# Side-chain replacements at the interface of a minibinder and a lipoprotein

The surface that the binder covers on its target, a lipoprotein, combines strands, short helical segments and loops, with aromatic and aliphatic side chains interspersed among acidic ones. The binder is a 66-residue minibinder. All structures and binding effects described here come from computational models, and experiments might show otherwise.

Target sequence: MKVNFIYRIFKILFLSVLFFSCSSDLDFDQTKDLKLEPVFVTNLAYFNVPATQLANSGGGQVLFDEQFFDAFKEKFFRDNLIKAELDFEIENTIIRDFTVEILLLDANGQILETDSYSVPAYSGNSNVIKYPTEVFENQRLELLKKTAKLAFFVRMAPGPALDQNSTGSLKLRSGATAYMEIE

Starting design: QEIYPFPNGSPEALGIAFAKSLVENASPERARRIVDRMIADFPPEVRARVEARYEQFRRELAALLQ

Predicted starting complex, target first:
């Protein structure tokens, strides 16, 4: 009589322990899948300004262009990007010094950041200048996420006149490395 | 001849680059899940192009592993 009651209680306790054991494995697997941080690299910008395009300049020329930077209109990229690295390379084969400025603009055209690069005049030897990596994380990354346009200013320093027979070009190449955290 | 601004600042261009990285570095199951989340809010034409490029990258990887 009393032995049957104890046996019933033991069955209930044993069944309860089995139930708890099953639950924990499912939670562990789903959490692990959400923590991977993929990295990817893409090409960003190129420009090629031939010397002949700068002919008839009055001594200092500003070359301006704008491009929409629409990536962060998409919530997926805003939410999951934790770091970006931008790398710029400039080759100048024109016999003039330049300054290249890259502006991050918001949707209203306000300047969020200016990155400036000095470019020495061509001296007879081809040279590709690899500038230090621009690292976007924390507060600087939040500026990149607000960016709606990129603007390029190319200023030519005073120097020898250029004409339609002038040779060479100013070339910019760039790449980005993006670090994503996906839940 | 001209200045080429950042040609890859679009959601499509970033999406294609990221899809390729996922094919190369994540399991097929995880890559499929993440790509589906990424393209869910893209305009229909953009979504179709990114999906087509994802499938192309999958086929190319499968061919290399033969």
């Amino acid at each position: 009589m009393k032995v049957n009651f104890i046996y019933r209680i033991f069955k209930i306790l044993f069944l309860s322990v089995l139930f708890f054991s099953c639950s924990s494995d499912l939670d562990f697997d789903q959490t692990k899948d959400l923590k991977l941080e993929p990295v990817f690299v893409t090409n960003l910008a190129y420009f090629n300004v031939p010397a002949t395009q700068l002919a008839n300049s009055g001594g200092g020329q500003v070359l301006f262009d704008e491009q929409f930077f629409d990536a962060f209109k998409e919530k997926f990229f805003r939410d999951n990007l934790i770091k970006a690295e931008l790398d710029f390379e400039i080759e100048n084969t024109i016999i003039r010094d330049f300054t290249v400025e890259i502006l991050l603009l918001d949707a209203n055209g306000q300047i969020l950041e200016t990155d400036s690069y000095s470019v020495p005049a061509y001296s007879g030897n081809s040279n590709v200048i690899k500038y230090p990596t621009e690292v976007f994380e924390n507060q600087r990354l939040e500026l990149l996420k607000k960016t709606a346009k990129l603007a390029f200013f190319v200023r030519m320093a005073p120097g020898p006149a250029l004409d339609q027979n002038s040779t060479g070009s100013l070339k910019l190449r760039s790449g980005a490395t993006a670090y994503m955290e996906i839940e | 001849q001209e200045i080429y601004p950042f040609p890859n600042g679009s959601p499509e261009a970033l999406g294609i680059a990221f899809a390729k990285s996922l094919v190369e570095n994540a399991s097929p199951e995880r890559a499929r899940r993440i790509v589906d989340r990424m393209i869910a809010d893209f305009p229909p034409e953009v979504r179709a192009r990114v999906e087509a490029r994802y499938e192309q990258f999958r086929r190319e990887l499968a061919a290399l592993l033969q």

Initially, the binder's N-terminal strand lies against target residues Leu44 to Phe47. Its first helix places Phe18 among the target's Pro38, Phe40, Phe76, Met180 and Ile182, while its second helix and the following loop reach target Phe76 and Phe77. Each variant is made from, and compared with, the current lead, beginning with this design.

## 1. F42Y

The replacement F42Y, in the loop after the binder's second helix, is predicted to impair binding. Binder Phe42 rests against target Glu74 and Phe77, whereas the tyrosine variant cannot be placed reliably. The added hydroxyl may be poorly accommodated at this partly nonpolar site.

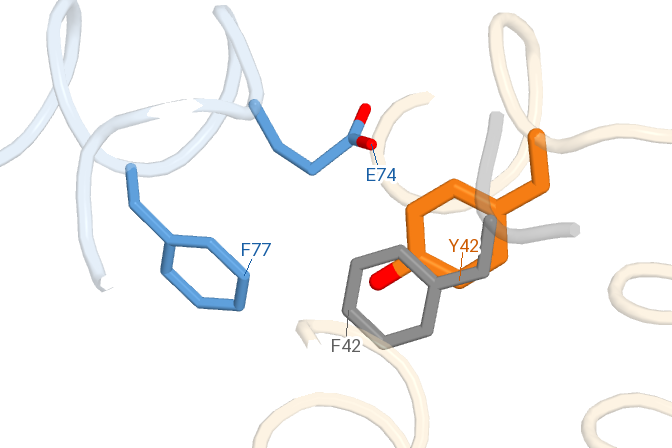
F42Y, with the old side chain in gray, the new one in orange, and target Glu74 and Phe77 in blue. These views use one predicted model apiece and draw its polar contacts as dashes; the text follows the consensus of the predictions, so the two can differ.

## 2. F42V

At the same loop position, F42V ranks lower than the current lead. No dependable binding arrangement emerges. Valine is hydrophobic but probably too short to span target Glu74 and Phe77 as the phenyl ring does.

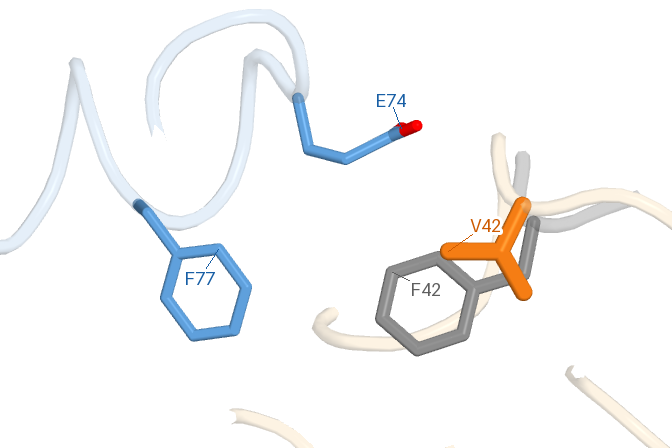
F42V laid onto the earlier design's pose, beside target Glu74 and Phe77.

## 3. M38W

M38W, in the second helix, underperforms in silico. Binder Met38 lies against target Phe76 and Phe77, and with tryptophan the binder's position becomes uncertain. A rigid indole may fit these rings less readily than a flexible methionine.

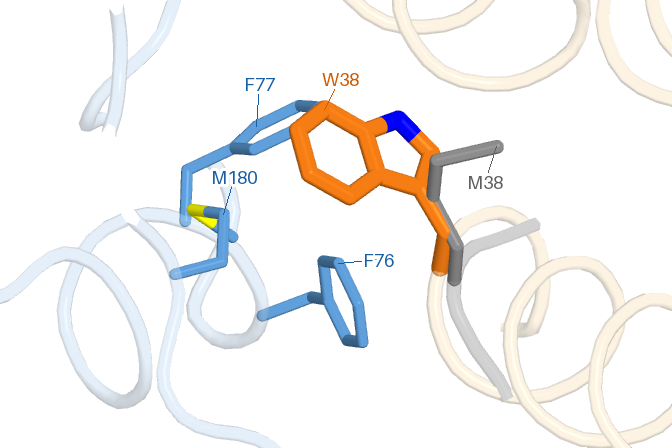
M38W laid onto the earlier design's pose, with target Phe76, Phe77 and Met180.

## 4. S10W

Predicted affinity decreases with S10W, in the loop before the first helix. Binder Ser10 only grazes target Ala71, and the variant yields no reliable complex. With so little contact to lose, the cost may come from added bulk or an altered loop conformation.

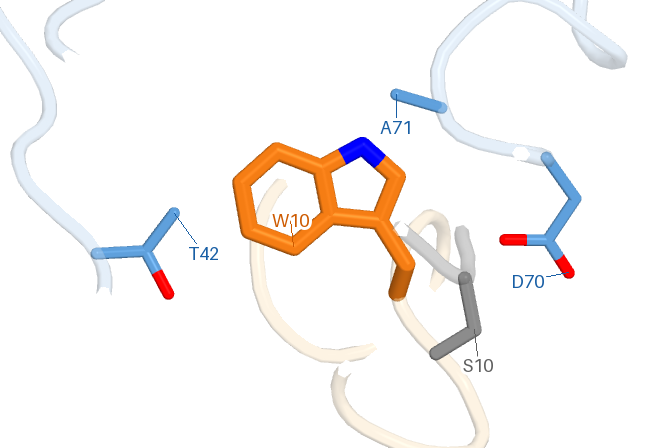
S10W near target Thr42, Asp70 and Ala71.

## 5. F42A

The loop variant F42A is predicted to bind worse. Alanine removes the ring that meets target Glu74 and Phe77, and the binder's placement is again unresolved. Taken with tyrosine and valine, this suggests that the site prefers a large, wholly nonpolar side chain.

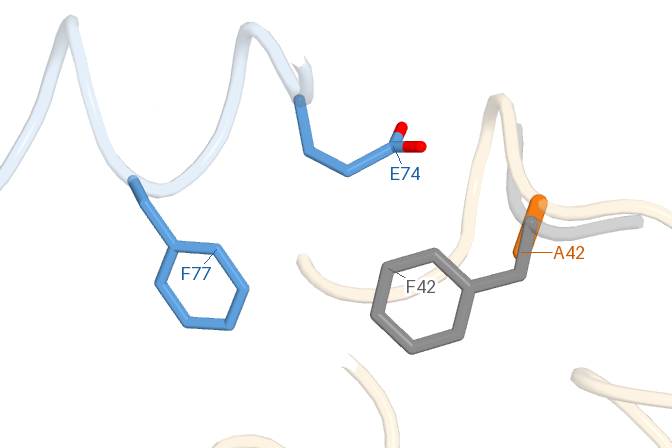
F42A laid onto the earlier design's pose, with target Glu74 and Phe77.

## 6. P5R

P5R, in the binder's strand, ranks far higher and becomes the current lead. Binder Pro5 has only marginal contact with target Tyr46 and Gln67, whereas Arg5 lies against target Val41 in a shifted pose. Binder Ile3 now meets target Val39 and Val41, and binder Tyr4 forms a backbone hydrogen bond with Val39. In exchange, Tyr4 leaves target Phe47, and binder Asn8 leaves target Asn43.

Proline restricts the backbone and lacks an amide hydrogen, so its removal plausibly helps the two strands pair. No salt bridge appears that would implicate arginine's charge.

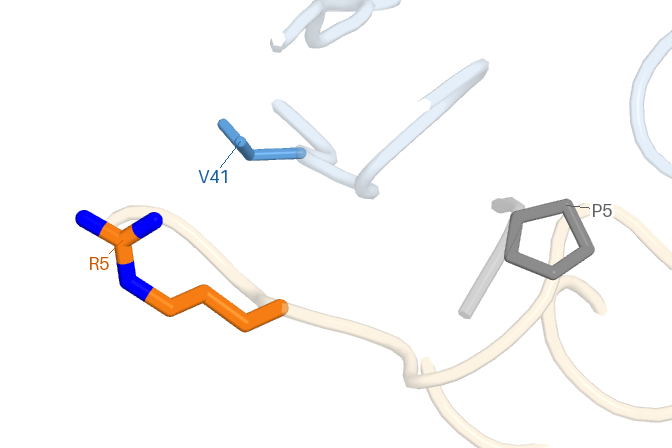
P5R beside target Val41, with the old binder laid onto the new pose.

## 7. R30W

In the second helix, R30W is predicted to impair binding severely. Binder Arg30 touches target Leu36 and hydrogen-bonds to the backbone of target Leu34. Tryptophan spreads over target Lys32 to Leu36 and Glu183 but lacks that bond. The binder's N-terminus gains contacts with target Pro38 and Val39, while binder Ile3 loses target Val41 and binder Phe18 loses target Phe77. Broader contact apparently cannot substitute for arginine's polar interaction with this loop.

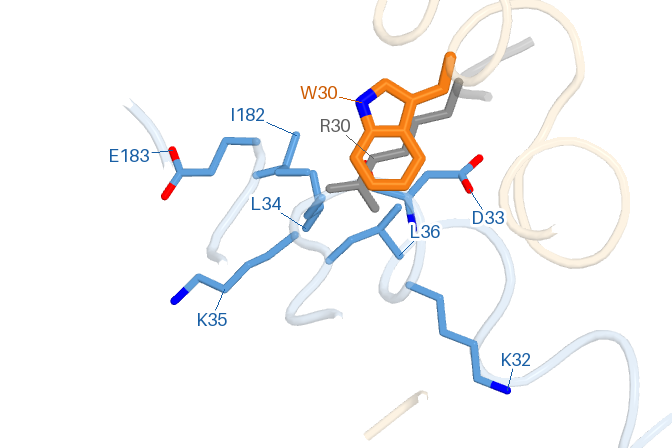
R30W with target Lys32 to Leu36, Ile182 and Glu183.

## 8. I3V

Predicted affinity increases greatly with I3V, just before the binder's strand, and this replacement is carried forward alongside P5R. Valine touches the same target residues as isoleucine, Val39 and Val41. Farther along, binder Gly9 switches its backbone hydrogen bond from target Phe68 to Ala71, which binder Leu14 now also contacts. The smaller side chain may let the binder settle more favorably, although the local contacts alone do not explain so large a gain.

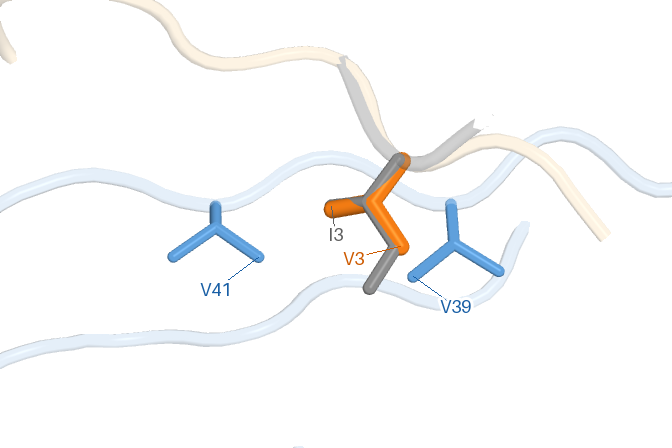
I3V against target Val39 and Val41.

## 9. N25W

The first-helix variant N25W ranks far lower. Binder Asn25 just brushes target Leu36, and tryptophan finds no lasting partner. Binder Arg37 gains a hydrogen bond to the backbone of target Glu183, but binder Val3 loses target Val39 and Val41, and binder Phe6 also loses Val41. The penalty therefore seems indirect, arising from disturbance of the strand contacts.

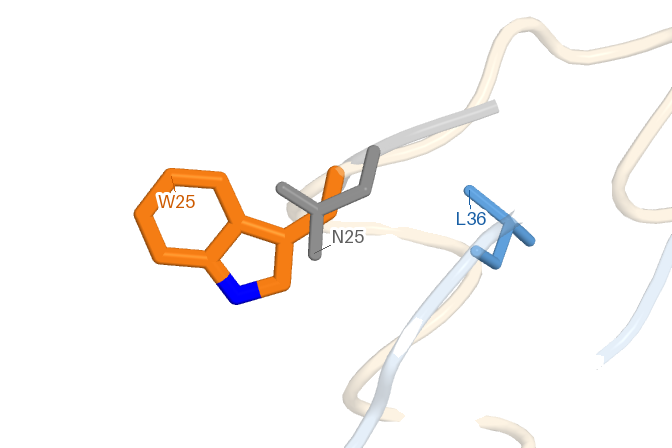
N25W near target Leu36.

## 10. N8L

N8L, in the loop after the binder's strand, underperforms markedly in silico. Binder Asn8 makes a backbone hydrogen bond to target Thr42. Leucine instead contacts target Phe69 and Ala176, and binder Leu14 parts from target Ala71. Reaching these hydrophobic neighbors may pull the loop out of its hydrogen-bonded arrangement.

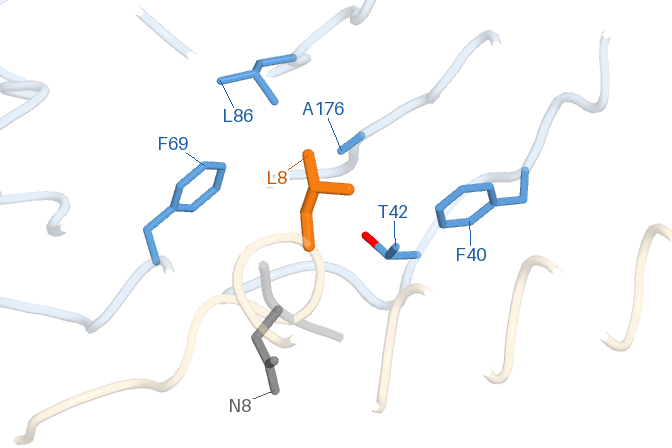
N8L with target Phe40, Thr42, Phe69, Leu86 and Ala176, the old binder laid onto the new pose.

## 11. R30I

With R30I in its second helix, the binder is predicted to bind much worse. In the current lead, Arg30 lies along target Asp33 and Leu36 and hydrogen-bonds to the backbones of target Leu34 and Ile182. The isoleucine variant has no trustworthy docking geometry. As with tryptophan, the likely deficit is the long, flexible hydrogen-bond donor, which here bridges two target loops.

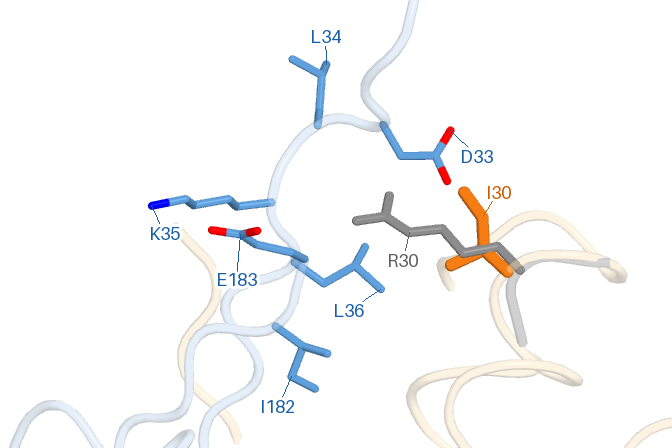
R30I laid onto the earlier design's pose, with target Asp33 to Leu36, Ile182 and Glu183.

## 12. M38F

M38F, also in the second helix, sharply decreases predicted affinity. Methionine nestles against target Phe76 and Phe77, but phenylalanine leaves the bound arrangement in doubt. Both aromatic replacements fare poorly here, suggesting that a slender, adaptable shape matters more than the possibility of ring stacking.

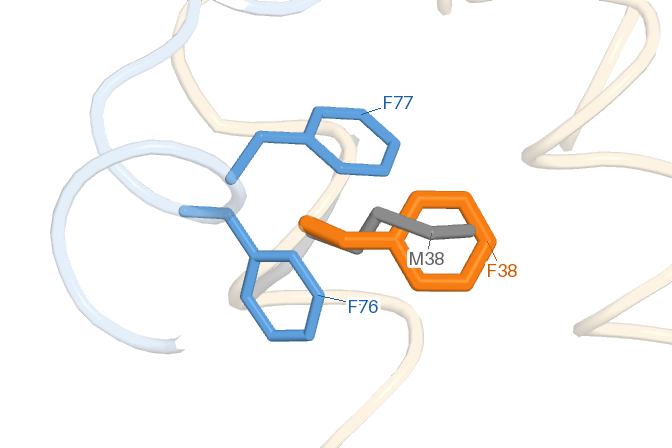
M38F beside target Phe76 and Phe77.

## 13. V3T

Near the N-terminus, V3T ranks about level with the current lead, which is retained. Threonine keeps valine's contact with target Val41 but not with Val39. Its similar size and branching may explain why a polar hydroxyl is tolerated.

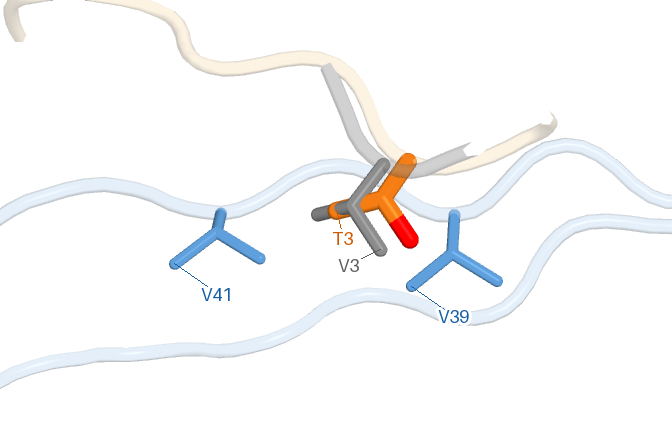
V3T with target Val39 and Val41.

## 14. I34S

The second-helix replacement I34S is predicted to impair binding. Binder Ile34 sits against target Phe76 and Ile182, which serine scarcely reaches. Binder Arg30 gains a hydrogen bond to the backbone of target Glu183, but this appears insufficient to offset the lost hydrophobic contact.

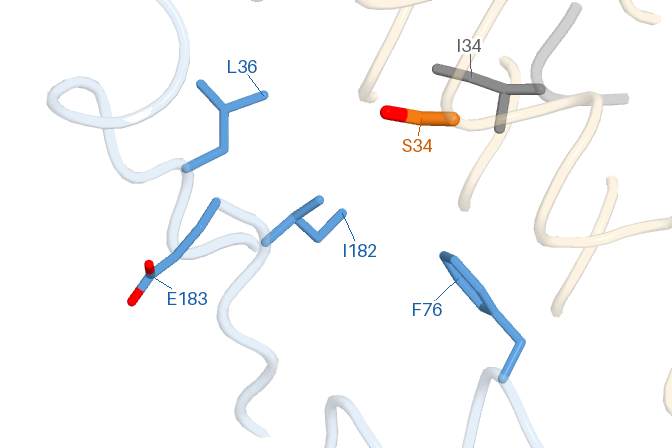
I34S among target Leu36, Phe76, Ile182 and Glu183.

## 15. S21Y

Predicted affinity is essentially unchanged by S21Y, in the first helix, and the replacement is not kept. Binder Ser21 contacts target Phe40. Tyrosine preserves that contact, extends to target Leu36 and Pro38, and hydrogen-bonds to the backbone of target Glu37. There seems to be room for a ring, but the contacts do not explain why it brings no benefit.

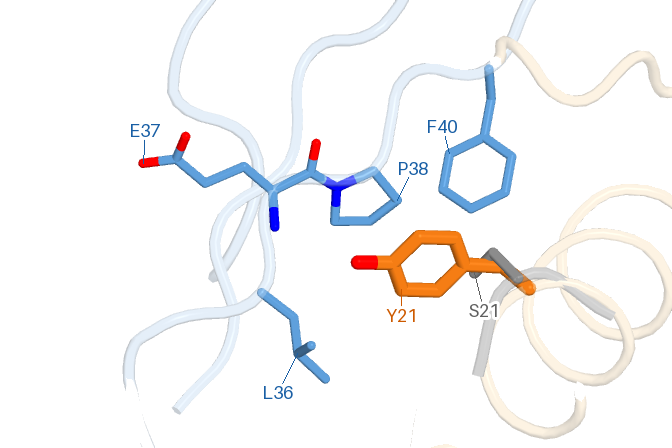
S21Y with target Leu36, Glu37, Pro38 and Phe40.

## 16. R33K

R33K, in the second helix, performs much like the current lead in silico and is not carried forward. Neither arginine nor lysine maintains contact with the target. A neutral outcome is consistent with conserving the charge at a position outside the interface.

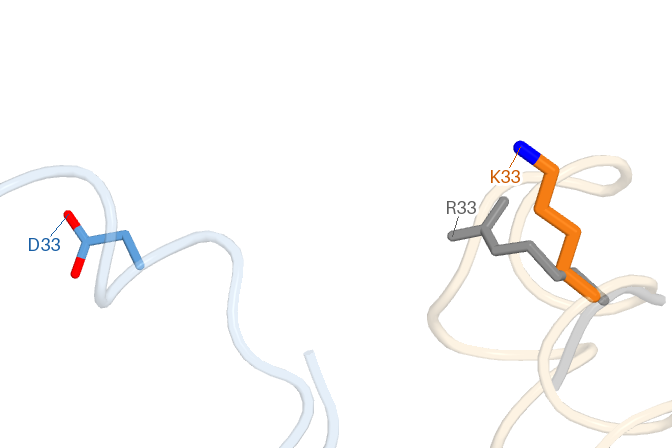
R33K near target Asp33.

## 17. V3P

The N-terminal variant V3P is predicted to bind about as well as the current lead, so valine stays. Proline preserves the contacts with target Val39 and Val41. Valine, threonine and proline are all smaller than isoleucine, which suggests that compactness is what this position rewards.

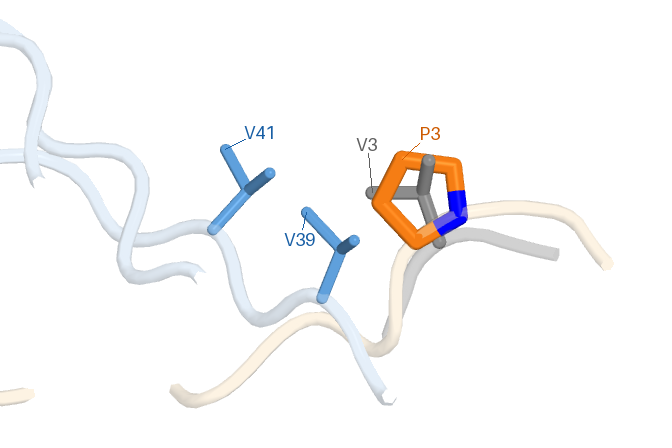
V3P against target Val39 and Val41.

## The final design and the target's preferences

The best design overall carries P5R and I3V. It ranks far higher than the starting design, and its interface is predicted with confidence.

Final design: QEVYRFPNGSPEALGIAFAKSLVENASPERARRIVDRMIADFPPEVRARVEARYEQFRRELAALLQ

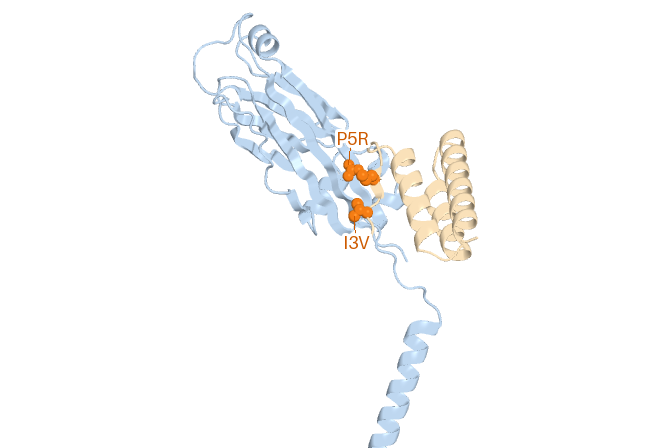
The final complex, with the target in pale blue, the binder in pale orange, and the side chains changed by I3V and P5R as orange spheres.

The predictions favor a binder strand that pairs with target Val39 to Thr42 through the backbones of binder Tyr4 and Phe6. A compact residue suits binder position 3, and arginine is preferred to proline at position 5, perhaps for conformational reasons, since Arg5 is not among the final interface contacts.

They also favor nonpolar coverage of target Phe40, Phe76, Phe77 and Ile182. On the binder, this means a substantial aliphatic side chain at position 34, flexible methionine at 38 and phenylalanine at 42. Binder Leu14 and Phe18 share this surface, although no variant tests them. Polar anchoring comes from binder Asn8 and from Arg30, which hydrogen-bonds to the backbone of two target loops.

The models disfavor hydrophobic replacements of those polar anchors, aromatic rings at binder position 38, smaller side chains at 34 or 42, tyrosine at 42, and tryptophan at the peripheral positions 10 and 25. Additional contact alone does not ensure higher predicted affinity for this target.